# Shaping a minibinder against a protoporphyrinogen dehydrogenase

A tryptophan juts from a helix of our target, menaquinone-dependent protoporphyrinogen IX dehydrogenase from Aeromonadaceae. A greasy strip runs onward from it, bordered by charged side chains, and a 66-residue, three-helix binder is modelled against this surface.

Target sequence: MGKLLVLYSSCNGQTKKIIAAMTDEFAGYEVDMVDLHTLPRKNLSKYDKVLLGASIRYGHFHHSVYSFIYAHSEQLEVADAGFFCVCLTARKPEKADPKNNAYVKKFLAKSSWRPKSIGVFAGALKYSEYNWWQTRIIQLIMKITGGSTDTSRDIEFTDWELVKGFARKFIGGRAAERQ

Starting binder: GEQERLLRILDKIAAKVESPETRRMYDGLSRPARAFAYAEISPEEEEKLGRFLDQVEGLDPSLRVV

Every structure and outcome here comes from computer prediction, with nothing measured in an assay. Mutations are always in the binder, and each candidate is built from and compared with the best design so far, the incumbent.

## p.Leu59Tyr

With p.Leu59Tyr, the binder likely ranks alongside the incumbent. Leu59, in helix 3, fills a hydrophobic pocket lined by target Leu88, Leu125, Ile138, Ile141 and Met142. Tyrosine keeps the backbone hydrogen bond to target Arg91 but trades Leu88 and Ile138 for packing on Arg91 and Phe157, apparently an even exchange. Leucine stays.

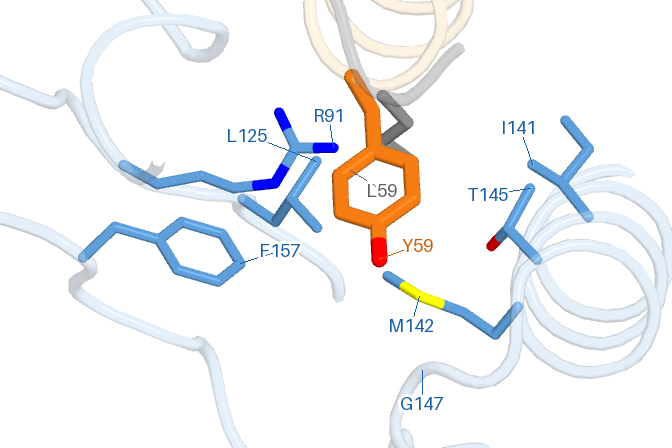
p.Leu59Tyr near target Arg91, Leu125 and Phe157, with the old side chain gray, the new one orange and target residues blue. Each close-up shows one of several predicted models, with close polar atoms joined by dashes; the description keeps to bonds found in a majority of the models.

## p.Met25Leu

The predicted change in binding for p.Met25Leu is negligible. In helix 2, methionine reaches target Gln139, Leu140 and Lys143, while the shorter leucine touches only Leu140. That hydrophobic contact may be all this position needs. The incumbent stands.

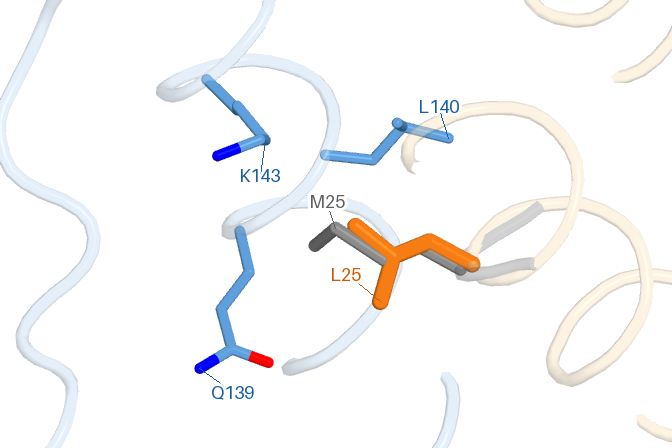
p.Met25Leu beside target Gln139, Leu140 and Lys143.

## p.Glu21Asp, p.Phe52Ser and p.Leu59Phe

This trio is predicted to be strongly unfavorable for binding and is dropped. No reliable pose emerges. In the incumbent, Glu21 pairs with target Lys143, Phe52 covers target Tyr130, Gln134, Ile137 and Ile138, and Leu59 fills the pocket. Swapping Phe52's ring for a small polar group could be costly, but the effects cannot be separated.

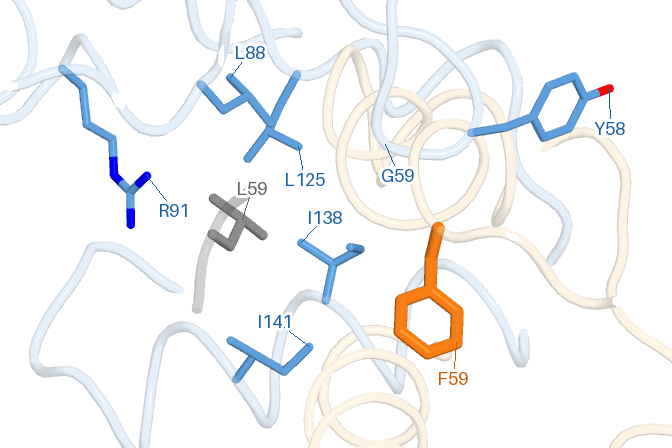
p.Leu59Phe overlaid on the incumbent's pose, near target Leu88, Leu125 and Ile141.

## p.Leu59Trp

With p.Leu59Trp, the binder likely ranks far below the incumbent. The candidate has no dependable placement on the target. Since tyrosine is tolerated here, tryptophan's double ring probably exceeds the room in the pocket. Leucine remains.

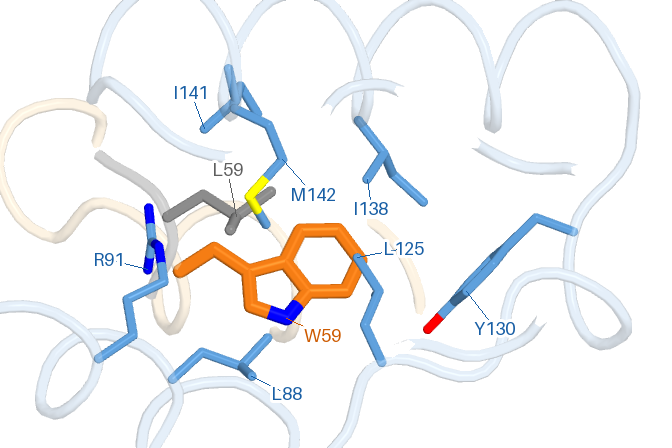
p.Leu59Trp among target Leu88, Leu125, Ile138 and Met142.

## p.Thr22Val, p.Glu47Gln and p.Leu63Ala

Predicted binding decreases with these mutations, so none is kept. Val22 extends helix 2's packing from target Leu140 to Lys143 and Ile144. However, neutral Gln47 gives up the salt bridge to target Arg57 for contact with Tyr58, and Ala63, in the tail, loses target Ile141. The losses may outweigh the gains.

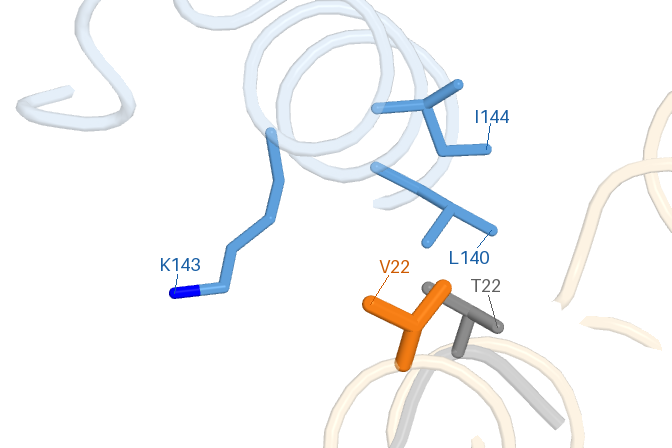
p.Thr22Val beside target Leu140, Lys143 and Ile144.

## p.Leu6Phe, p.Thr22Gln and p.Leu29Val

The computed effect of this set is neutral for binding. Phe6, in helix 1, keeps target Trp133 and adds Ile137, while Gln22 adds target Ile144. Val29, in helix 2, swaps target Leu140 for Trp133. The packing shifts without evident benefit, and the incumbent stays.

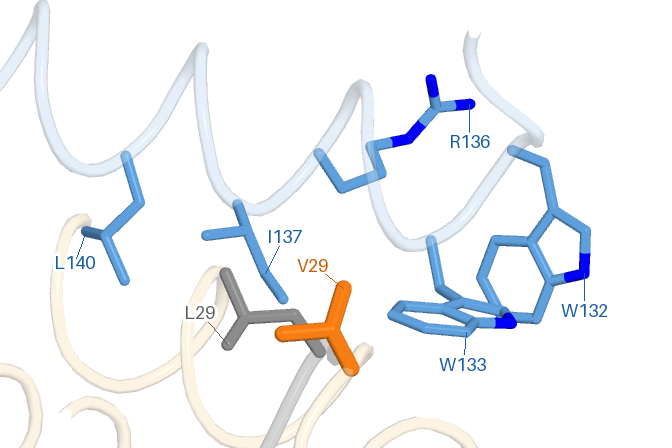
p.Leu29Val near target Trp133, Arg136, Ile137 and Leu140.

## p.Pro32Ser

With p.Pro32Ser, the binder likely ranks above the incumbent, and replaces it. Both residues rest against target Trp132 and Trp133, so the contacts do not explain the gain. Proline lacks the backbone NH that helices use for hydrogen bonding, and serine may let helix 2 settle more comfortably.

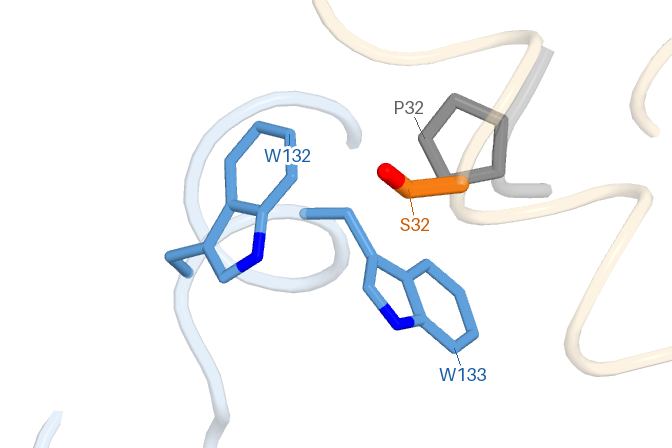
p.Pro32Ser against target Trp132 and Trp133.

## p.Ala15Arg

Predicted binding is about unchanged by p.Ala15Arg. Neither side chain at this helix 1 position makes lasting contact with the target, so the added charge probably has no partner there. Alanine stays.

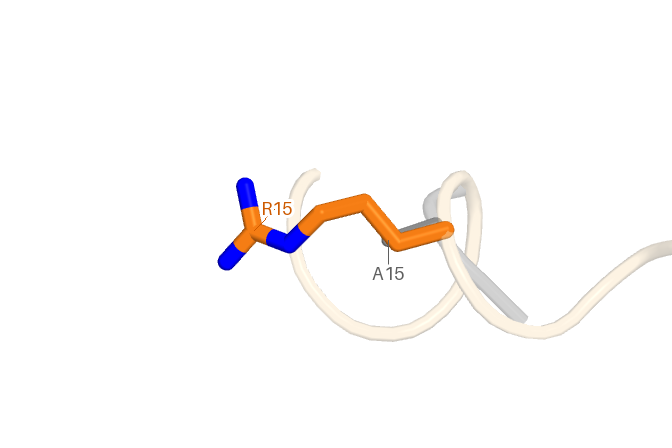
p.Ala15Arg, with no target residue near enough to draw.

## p.Glu21Ile and p.Asp54Tyr

This pair is modelled as highly unfavorable for binding and is discarded. In the incumbent, Glu21 forms a salt bridge with target Lys143, and Asp54 another with target Arg57. Removing both acids leaves no convincing pose, suggesting that at least one helps hold the binder in place, though tyrosine's bulk could also interfere.

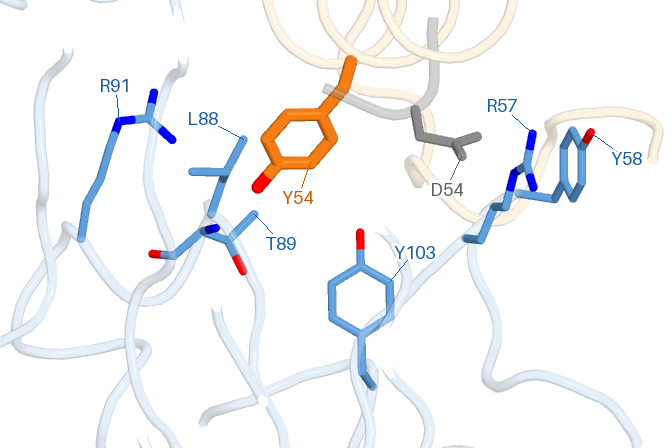
p.Asp54Tyr overlaid on the incumbent's pose, near target Arg57, Tyr58 and Arg91.

## p.Glu2Gln and p.Leu29Val

With p.Glu2Gln and p.Leu29Val, the binder likely ranks below the incumbent. Glu2, at the start of helix 1, hydrogen-bonds to target Tyr58, which glutamine only grazes. Val29 adds target Trp133, but binder Glu47 loses its salt bridge to target Arg57. Those polar losses may explain the drop, and neither mutation is kept.

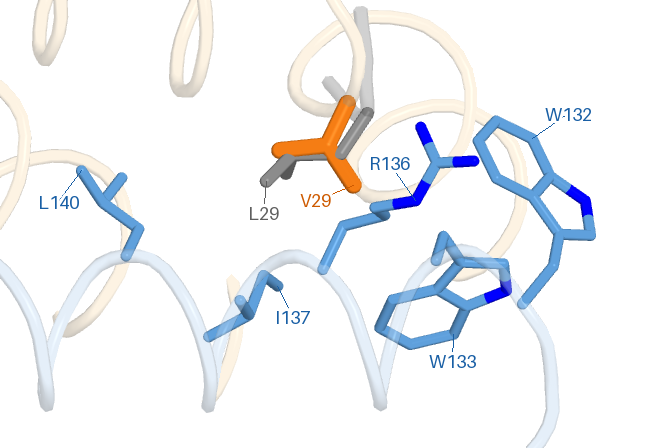
p.Leu29Val beside target Trp133, Arg136 and Ile137.

## p.Met25Leu, p.Leu29Val and p.Gln55Asp

Predicted binding increases with this combination, which becomes the incumbent. Leu25 retains target Leu140, and Val29 gains target Trp133. In helix 3, Asp55 exchanges glutamine's hydrogen bond to the backbone of target Ala124 for one to Tyr130, while packing on Leu88 and Leu125. A short acid suits a tyrosine hydroxyl, and p.Met25Leu alone was neutral, but no candidate isolates Asp55.

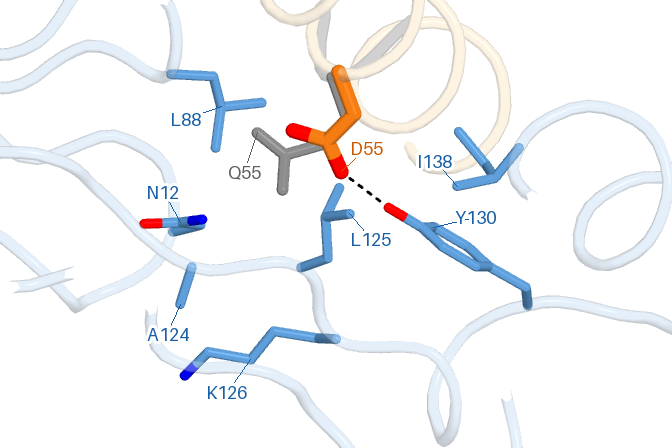
p.Gln55Asp near target Leu88, Ala124, Leu125 and Tyr130.

## p.Leu10Tyr and p.Tyr26Leu

The computed effect of this pair is favorable for binding, and both are carried forward. Tyr10, in helix 1, has no stable target contact, and Leu26 meets target Leu140 as tyrosine did. Elsewhere, binder Val17 reaches target Leu140, Val29 reaches target Trp132, and Arg51 pairs with target Glu129, although other packing is lost. The benefit may come indirectly, from resettled helices.

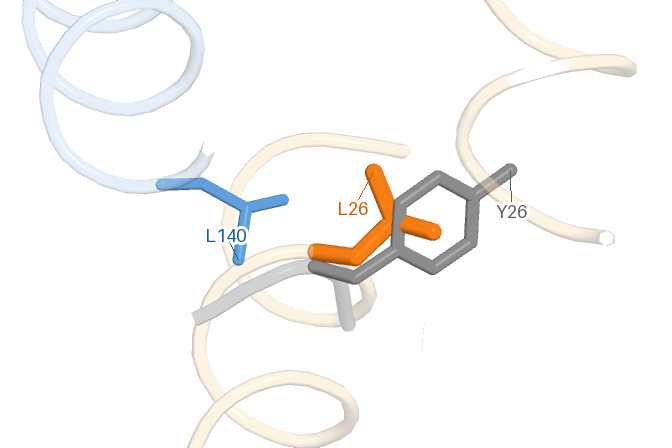
p.Tyr26Leu against target Leu140.

## p.Leu25Met, p.Asp54Asn and p.Leu59Phe

With these mutations, the binder likely ranks far below the incumbent, which stays. Met25 regains target Gln139 and Lys143. Asn54 replaces the salt bridge to target Arg57 with hydrogen bonds to nearby target backbone, and Phe59 loses target Leu88 and Ile138. Tyr59 shed those same contacts without harm, making the lost charge a plausible, unproven cause.

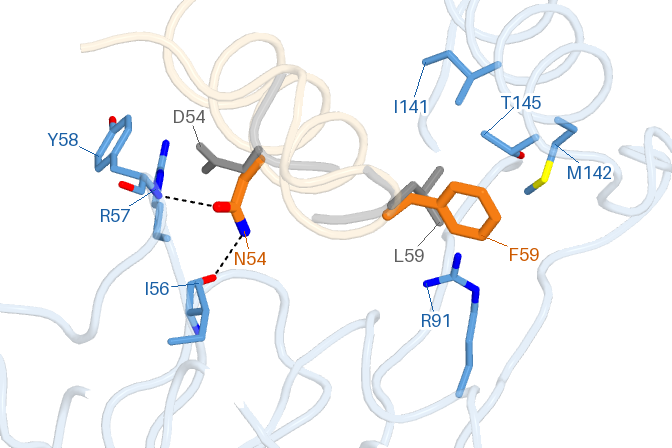
p.Leu59Phe and p.Asp54Asn near target Arg57, Tyr58, Arg91 and Met142.

## p.Glu47Gln and p.Asp55Glu

Predicted binding falls sharply with this pair, and it is set aside. Gln47 loses the salt bridge to target Arg57 and finds no steady replacement. The longer Glu55 still hydrogen-bonds to target Tyr130 but leaves Leu88. Either could matter, though both candidates containing Gln47 fare worse.

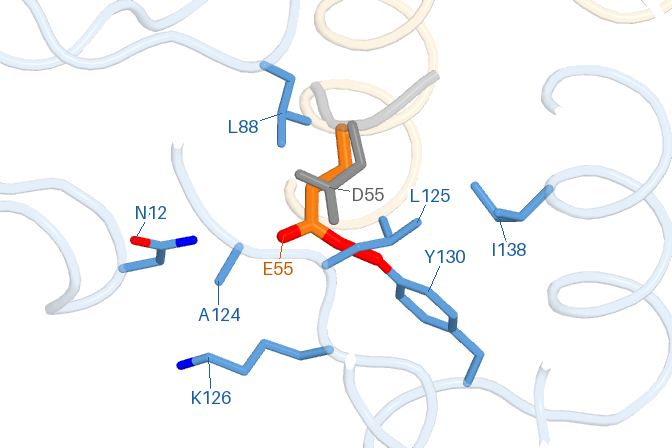
p.Asp55Glu near target Leu88, Leu125 and Tyr130.

## p.Thr22Asp, p.Leu26Tyr and p.Arg64Pro

This set is predicted to be very unfavorable for binding and is not retained. Asp22 gains a salt bridge to target Lys143, Tyr26 keeps target Leu140, and Pro64 loses the tail's faint touch on target Tyr58 and Gly59. Binder Val17 and Glu21 also lose packing. These modest shifts do not readily explain so large a drop.

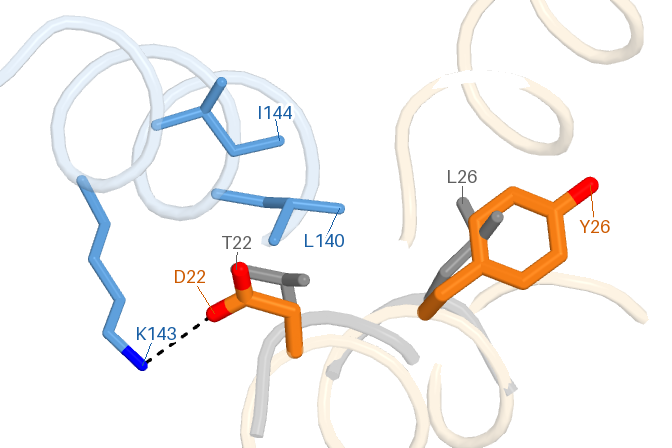
p.Thr22Asp and p.Leu26Tyr beside target Leu140, Lys143 and Ile144.

## p.Lys16Ala, p.Ala33Leu and p.Leu49Ala

With this trio, the binder likely ranks below the incumbent, which holds. Position 16 has no steady target contact either way, Leu33 meets target Trp133 as alanine did, and Ala49 loses a glancing contact with target Trp133 and Gln134. Binder Val17, Glu21 and Thr22 lose packing around target Leu140 and Lys143, hinting at a less snug fit.

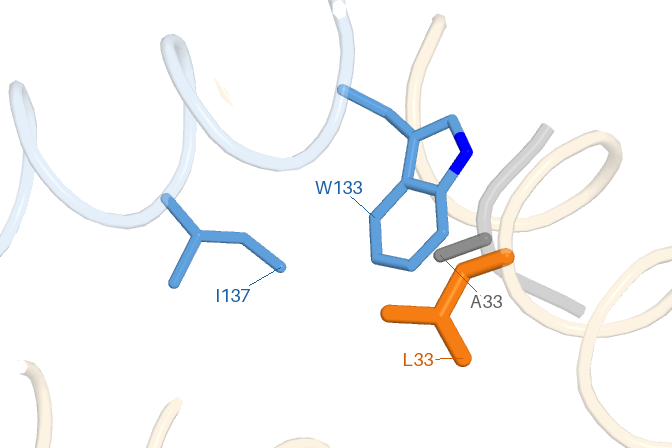
p.Ala33Leu near target Trp133 and Ile137.

## p.Leu6Ala, p.Val29Gly and p.Arg64Tyr

Predicted binding drops steeply with these mutations, and they are rejected. Leu6 and Val29 both press on target Trp133, which Ala6 and Gly29 merely brush. Gly29 also loses target Trp132, Arg136 and Ile137, Tyr64 only skims target Tyr58, and the pose shifts. Stripping the cover from the tryptophan is a plausible cause, and glycine may also loosen helix 2.

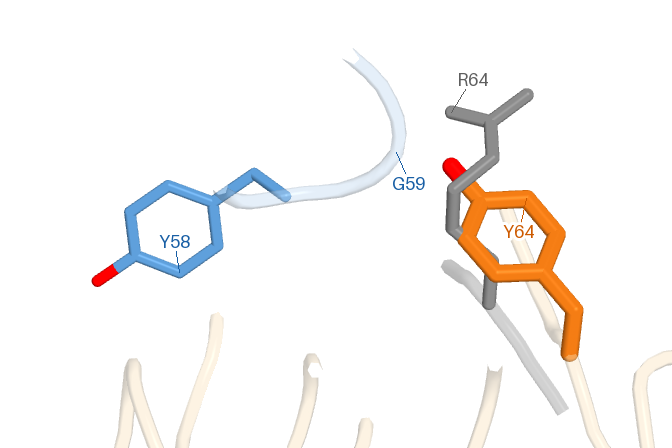
p.Arg64Tyr near target Tyr58 and Gly59.

## What this target wants

The best design carries p.Leu10Tyr, p.Met25Leu, p.Tyr26Leu, p.Leu29Val, p.Pro32Ser and p.Gln55Asp. Its predicted binding is far better than the starting binder's, and its interface is confidently modelled.

Final binder: GEQERLLRIYDKIAAKVESPETRRLLDGVSRSARAFAYAEISPEEEEKLGRFLDDVEGLDPSLRVV

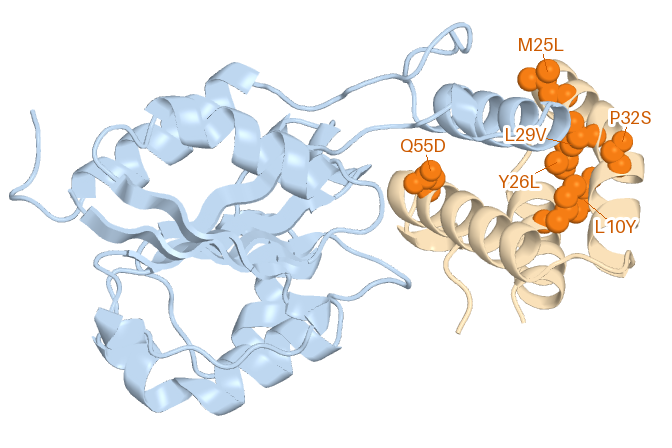
The final complex, with the target pale blue, the binder pale orange and side chains that differ from the start as orange spheres.

The predictions favor hydrophobic cover along the target's helix. Binder Leu6, Val29, Phe36 and Phe52 surround target Trp133, with serine preferred to proline at position 32, while Leu25 and Leu26 meet target Leu140. Binder Leu59 fills the pocket around target Leu125, Ile141 and Met142, where tyrosine is tolerated but brings no gain.

Around that core, the favored design places complementary polar groups: binder Glu47 and Asp54 at target Arg57, Glu21 at target Lys143, Arg51 at target Glu129, Asp55 at target Tyr130, and Glu2 at target Tyr58.

The predictions argue against tryptophan at binder position 59. Less certainly, since these mutations come in groups, they also discourage neutralizing the binder's interface acids or cutting positions 6, 29 and 52 down to very small side chains.